Student: The target is a glutaredoxin from Thermodesulfobacteriota, or possibly one domain of it, and the binder is a nanobody.

Target sequence: MALEIRIYTLSTCSHCKAAKEFLNECGASYDCIELDLLAGEERVDRLNEVIRYNPSISFPTILVGDEVIVGFQEQRLREVLEL

Starting nanobody: DVQLVESGGGLVQAGGSLRVSCAASGRTSSLYYVGWFRQAPGKEREFVAAIYWRTGRTYYADSVKGRFTISRDSAKNTVYLQMNSLKPEDTAVYYCAAVLDDDDDDNDVGVEYKYWGQGTQVTVSS

Co-folded model of the target and the binder:
């Protein structure tokens, strides 16, 4: 079963851009949710998702299967993705 | 903008209790999340607890679950952190922080803890 990857980002966050670049270079397929580009109830719902996994509300917040990775932790991502 | 002022810190013996408060002023009608963070000397700041302003739902770090309680008084725009069964490891500066939510549909609505207080020192002696 392939691991599902979701990344929560802000459009102005350099570490978020770095994390997406890393995932792209790895050929990973991921779902990107860029909160500051959302509005209304969708933004509320996605922020509540972030808080459930990362109450500090910091970006990027990366979900890989059951693992939560806070910030762009390249070595941790390599380990979880078995790279 | 919102201003946050912490109070109630002090010295307490291990096993004791202390309540810290965070008074909010300014754009308090826009409060969305209010939380407590702490930072011990030589350590990174860590999350302690948060409250979702709309419903009162609370969130806690594992290290404080069962010992700390976050609450609020909406009429006073004040958030409390009741700290029971204190340990020397709880010694830190405690910071109040807030996420604001604008009712507008623009991309400038708060998605992070942008507003912070000055902190209040909590010291737990053995």
């Amino acid at each position: 079963m392939a691991l599902e990857i979701r990344i929560y980002t802000l459009s102005t966050c350099s570490h978020c851009k770095a994390a997406k670049e890393f995932l792209n270079e790895c050929g990973a397929s991921y779902d990107c949710i860029e909160l500051d580009l959302l509005a209304g109830e969708e933004r509320v719902d996605r922020l509540n998702e972030v808080i459930r996994y990362n109450p500090s509300i910091s970006f990027p917040t990366i979900l890989v299967g059951d693992e939560v990775i806070v910030g762009f932790q390249e070595q941790r991502l390599r380990e979880v993705l078995e790279l | 903008d919102v201003q946050l002022v912490e109070s109630g810190g002090g010295l307490v013996q291990a096993g004791g209790s202390l309540r810290v408060s965070c008074a909010a002023s300014g754009r308090t009608s826009s409060l969305y999340y209010v939380g407590w963070f702490r930072q011990a000397p030589g350590k990174e700041r860590e999350f302690v607890a948060a409250i979702y302003w709309r419903t009162g739902r609370t969130y806690y770090a594992d290290s404080v679950k069962g010992r700390f309680t976050i609450s609020r008084d909406s009429a006073k725009n004040t958030v409390y952190l009741q700290m029971n069964s204190l340990k020397p490891e709880d010694t830190a500066v405690y910071y109040c922080a807030a996420v604001l939510d604008d009712d507008d549909d623009d991309n400038d609505v708060g998605v992070e803890y942008k507003y912070w207080g000055q902190g209040t020192q909590v010291t737990v002696s053995s």

Where do they meet?

Tutor: The site centers on a target helix bearing R43, V44, L47, N48 and I51, with the P55–I57 loop on one side and L10 and L35 on the other. Numbering is sequential along each chain, with no antibody scheme. Every structure and binding outcome here is a computer prediction, not a measurement.

Student: And what does the nanobody bring?

Tutor: From CDR1, Y32 rests on the target's V44 and L47, while Y33 touches L47 and I51 and hydrogen-bonds to N48. CDR2's Y59 meets I51, and framework residues F37 and F47 meet S56 and P55, respectively. In CDR3, V109 makes a backbone hydrogen bond with R43, V111 sits against L10, L35 and R43, and Y113 lies along S56 and I57, hydrogen-bonding to the P55 backbone. Each variant is compared with the best design so far, the parent.

Student: What does D108S in CDR3 do?

Tutor: It is expected to hurt. The aspartate only grazes the target's R43, and with serine the complex cannot be placed reliably. Losing a negative charge near that arginine may be the cost.

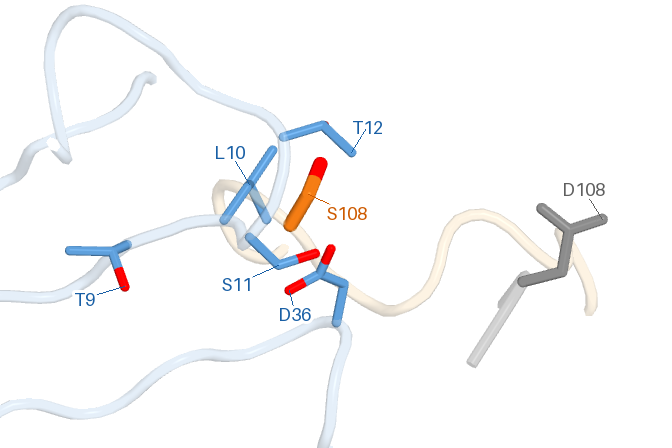
D108S laid onto the parent's pose near target L10, S11 and D36, with the old side chain gray, the new one orange and target residues blue. Here and below, any dashes link polar atoms that lie close in one sampled model; the text goes by what most predictions agree on, which may be fewer bonds.

Student: And G110P, in the same loop?

Tutor: Predicted affinity is lower. The glycine just brushes target L47, and the variant has no dependable pose. Proline restricts the backbone, which could disturb the binder's V109 and V111 on either side.

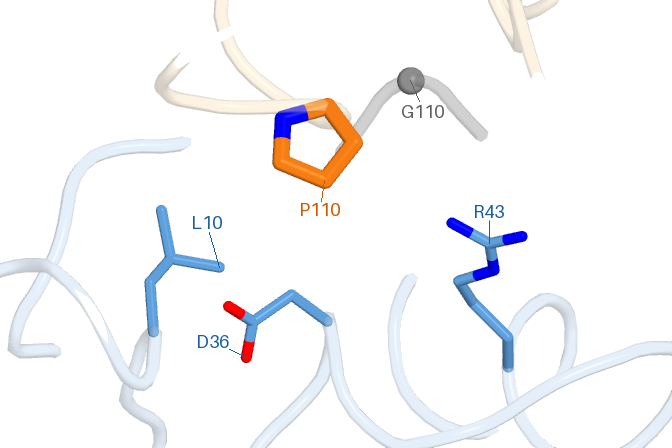
G110P with target L10, D36 and R43.

Student: How about Y52D in CDR2?

Tutor: That variant ranks lower. The tyrosine lightly touches target V44 and N48, and the aspartate's placement is uncertain. A charge may be unwelcome beside this partly hydrophobic helix face.

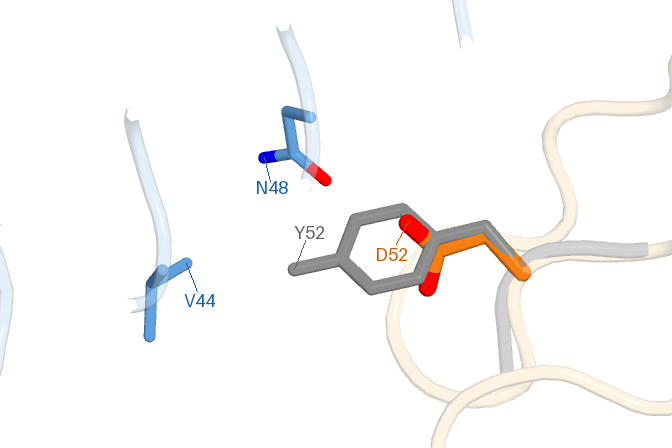
Y52D on the parent's pose, beside target V44 and N48.

Student: What comes of N107L in CDR3?

Tutor: It is expected to reduce affinity. The asparagine has no consistent contact with the target, and the leucine variant gives no trustworthy arrangement, so the contacts don't explain this one.

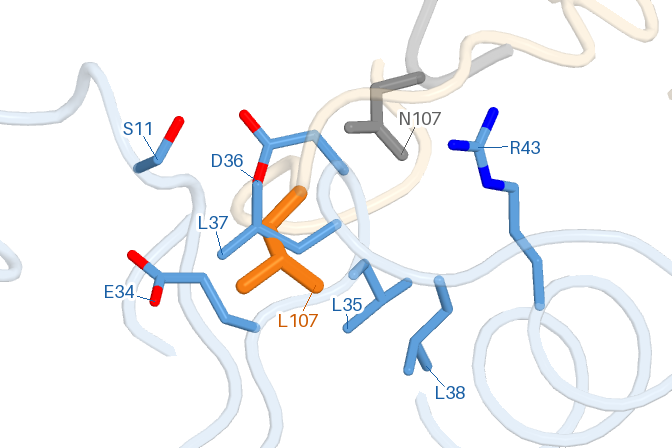
N107L on the parent's pose, near target L35, D36 and R43.

Student: And L100G, near the start of CDR3?

Tutor: Predicted affinity is far higher, and this variant becomes the parent. Neither leucine nor glycine steadily touches the target, but other contacts shift. The binder's D108 now packs against A39 and R43 and hydrogen-bonds to the G40 backbone, while Y32 leaves V44 and L47. Glycine's small size and backbone freedom may let the loop settle differently, so an edit can matter without meeting the target itself.

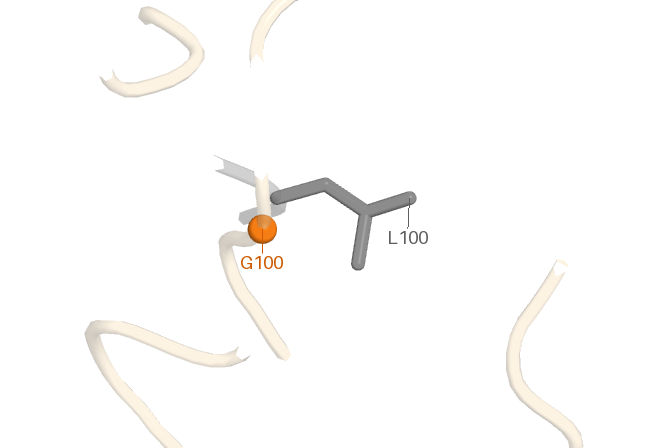
L100G, with no target residue close enough to draw.

Student: With G100 in place, what does Y32M in CDR1 do?

Tutor: It ranks lower. Methionine reaches target V44, where this parent's tyrosine has no stable contact, but the parent's salt bridge between binder D102 and target R43 disappears. The new hydrophobic contact may not make up for that loss.

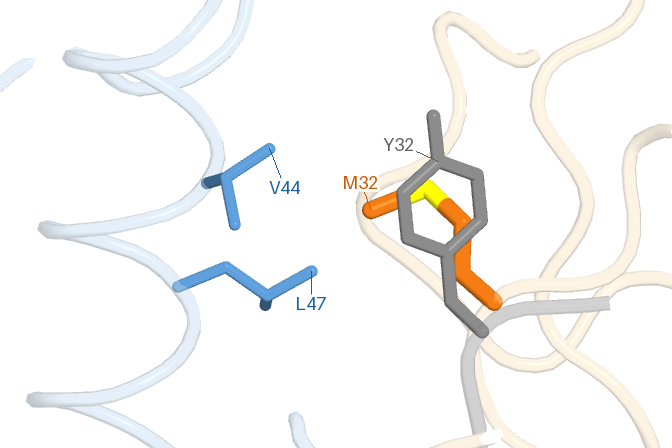
Y32M with target V44 and L47.

Student: What about Y52R?

Tutor: It is expected to hurt badly. The tyrosine's light contact with target V44 and N48 gives way to an unresolved pose. Both charges fare poorly at position 52, which suggests that this spot prefers a neutral side chain.

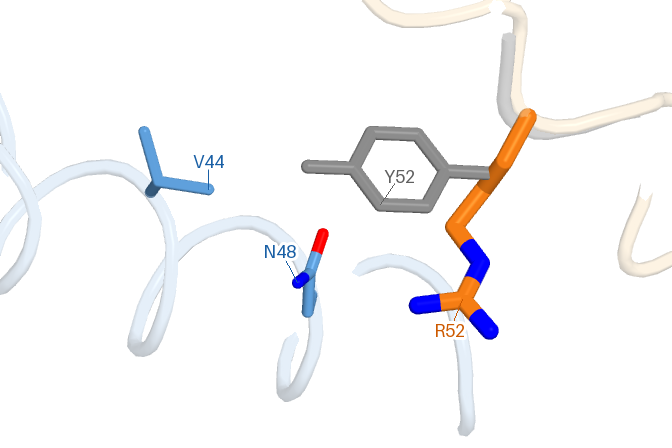
Y52R on the parent's pose, beside target V44 and N48.

Student: And G110D together with V111N?

Tutor: The pair ranks far lower. In the parent, G110 skims target L47 and V111 nestles against L10 and L35; the variant has no reliable placement. Polar groups probably suit these leucines poorly, though neither edit can be singled out.

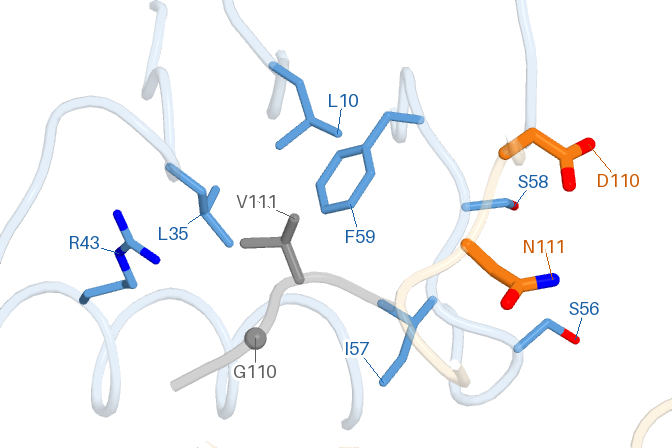
G110D and V111N on the parent's pose, with target L10, L35, R43 and F59.

Student: How does V111I fare?

Tutor: Predicted affinity is much lower. Isoleucine keeps valine's contacts with target L10 and L35 and adds D36 and R43. The extra carbon may crowd a snug spot; touching more residues need not mean a better fit.

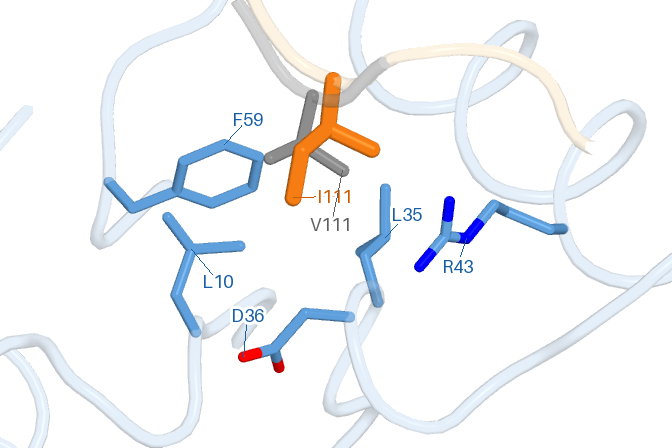
V111I among target L10, L35, D36, R43 and F59.

Student: What of D102L with Y113H, both in CDR3?

Tutor: Together they are expected to reduce affinity sharply, and the pose becomes uncertain. Leucine cannot make D102's salt bridge with target R43. Histidine is shorter than tyrosine and may miss both the hydrogen bond to the P55 backbone and the packing along S56 and I57. Either edit could be responsible.

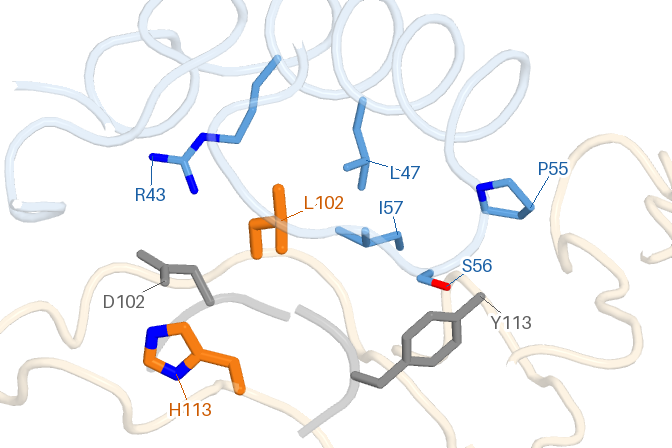
D102L and Y113H on the parent's pose, with target R43, P55, S56 and I57.

Student: And D108I?

Tutor: It is expected to hurt. The aspartate lies against target A39 and R43 and hydrogen-bonds to the G40 backbone, whereas isoleucine merely grazes R43. The binder's V109 also loses contact with L47. Taken with the serine result, this suggests that a carboxylate suits a spot offering both a backbone partner and a positive charge.

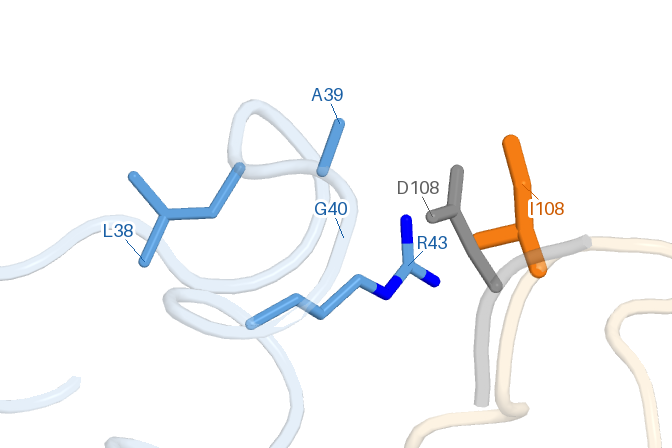
D108I with target L38, A39, G40 and R43.

Student: What happens with V111E?

Tutor: The variant ranks far lower. Valine's packing against target L10 and L35 is replaced by no clear pose. Although R43 is nearby, pushing a charge against two leucines probably costs more than any salt bridge would return.

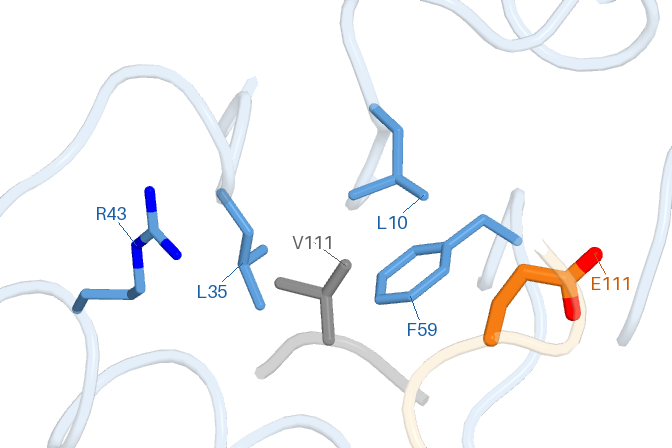
V111E on the parent's pose, with target L10, L35, R43 and F59.

Student: How about Y33F in CDR1 with Y59R in CDR2?

Tutor: Predicted affinity is far lower. Both tyrosines rest on target I51 in the parent, and Y33 also hydrogen-bonds to N48. Phenylalanine lacks the hydroxyl, and arginine swaps a ring for a charge beside I51. With the variant's position unresolved, their separate effects remain unknown.

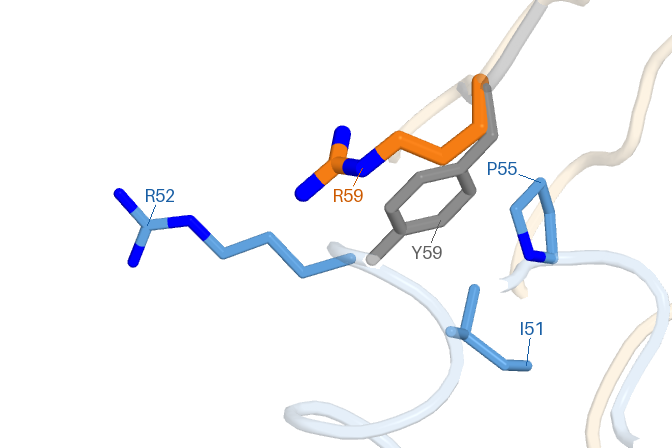
Y59R on the parent's pose, with target I51, R52 and P55.

Student: And Y52L in CDR2 with D101Y in CDR3?

Tutor: The pair is expected to enhance affinity, and it joins G100 in the parent. L52 brushes target N48 and I51, where the tyrosine brushed V44 and N48. Y101 just reaches V44, while the aspartate had no lasting contact. The binder's Y32 returns to V44 and L47 and gains a hydrogen bond to N48. In exchange, Y33 loses its bond to N48, and D102 its salt bridge with R43. Better coverage of the helix's hydrophobic face may outweigh those losses, but neither edit can be credited alone.

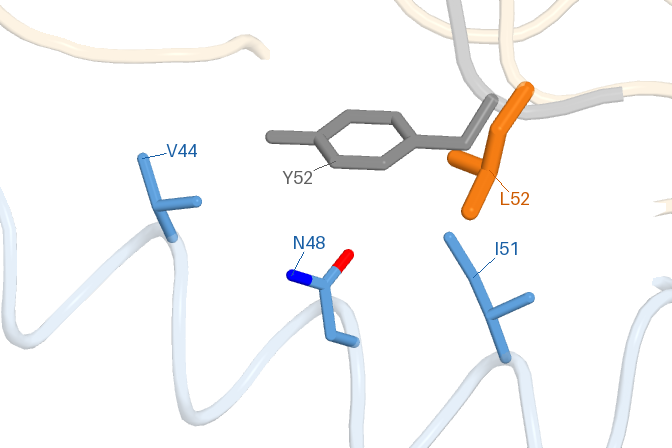
Y52L with target V44, N48 and I51.

Student: On that parent, what do V109T and Y113V do?

Tutor: They are expected to hurt severely, and no convincing pose emerges. Threonine brings a hydroxyl to where V109 packs against target R43, V44 and L47. At 113, valine has neither the ring that lies along S56 and I57 nor the hydroxyl to reach the P55 backbone. Either change might account for the result.

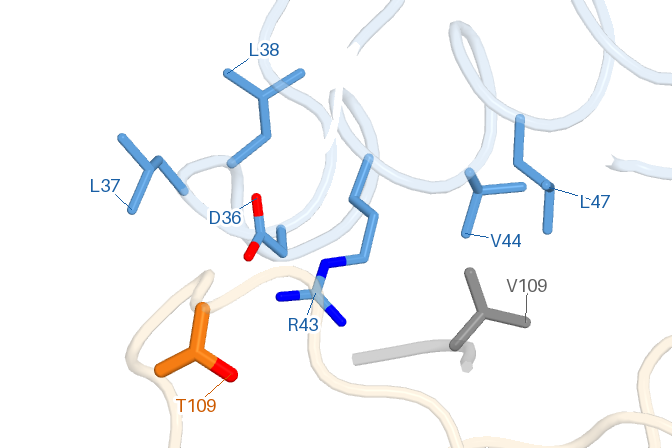
V109T on the parent's pose, with target R43, V44 and L47.

Student: And V111M?

Tutor: It ranks lower. Methionine keeps valine's contacts with target L10, L35 and R43 and adds D36, but the binder's Y33 loses a hydrogen bond it makes to the P55 backbone in this parent. As with isoleucine, a larger side chain may nudge the nanobody out of place.

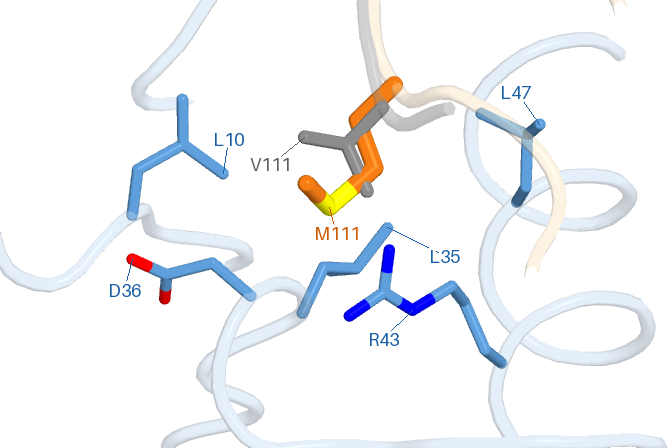
V111M among target L10, L35, D36, R43 and L47.

Student: What about Y33D?

Tutor: Predicted affinity is much lower. The tyrosine spans target I51 and I57 and hydrogen-bonds to the P55 backbone, while the aspartate variant cannot be placed with any assurance. A short, charged side chain probably neither covers those isoleucines nor reaches that backbone.

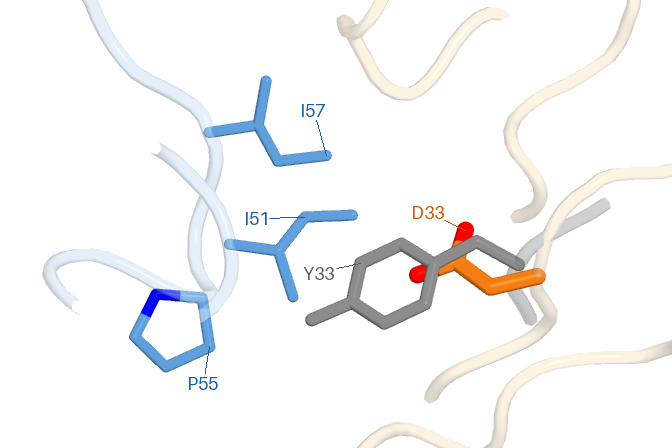
Y33D on the parent's pose, with target I51, P55 and I57.

Student: Which design ranks highest overall?

Tutor: The one carrying Y52L, L100G and D101Y. It ranks far above the start, though its predicted interface is only moderately confident.

Final sequence: DVQLVESGGGLVQAGGSLRVSCAASGRTSSLYYVGWFRQAPGKEREFVAAILWRTGRTYYADSVKGRFTISRDSAKNTVYLQMNSLKPEDTAVYYCAAVGYDDDDDNDVGVEYKYWGQGTQVTVSS

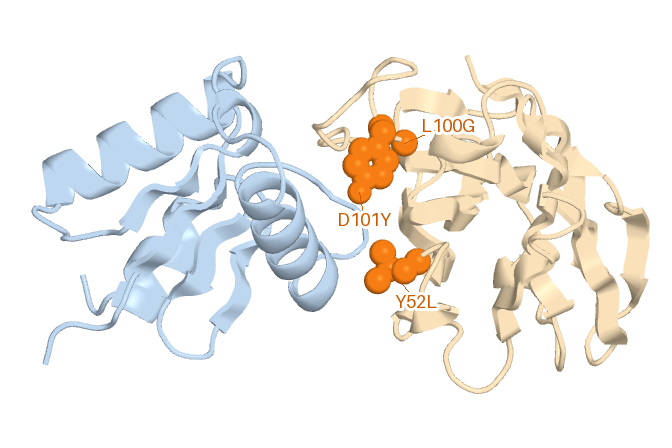
The final complex, with the target pale blue, the binder pale orange and the side chains changed from the start as orange spheres.

Student: So what does this target want from a binder?

Tutor: The predictions favor aromatic cover for its helix and the loop that follows. Binder Y32 lies on V44 and L47, Y33 and Y59 on I51, and Y113 on S56 and I57, backed by framework F37 and F47 at P55 and S56. Tyrosine suits 32, 33 and 113, where it can both pack and hydrogen-bond, although 59 and 113 are changed only in paired edits.

Around target R43, they favor aspartate at binder position 108, reaching the G40 backbone, and small hydrophobic residues at 109 and 111, with the clearest evidence for valine at 111 against L10 and L35. Glycine is favored at 100 and 110, probably for loop shape, asparagine over leucine at 107, and L52 with Y101 as a pair. The things to avoid are a charge at 33 or 52, proline at 110, giving up the carboxylate at 108, and anything larger or more polar than valine at 111.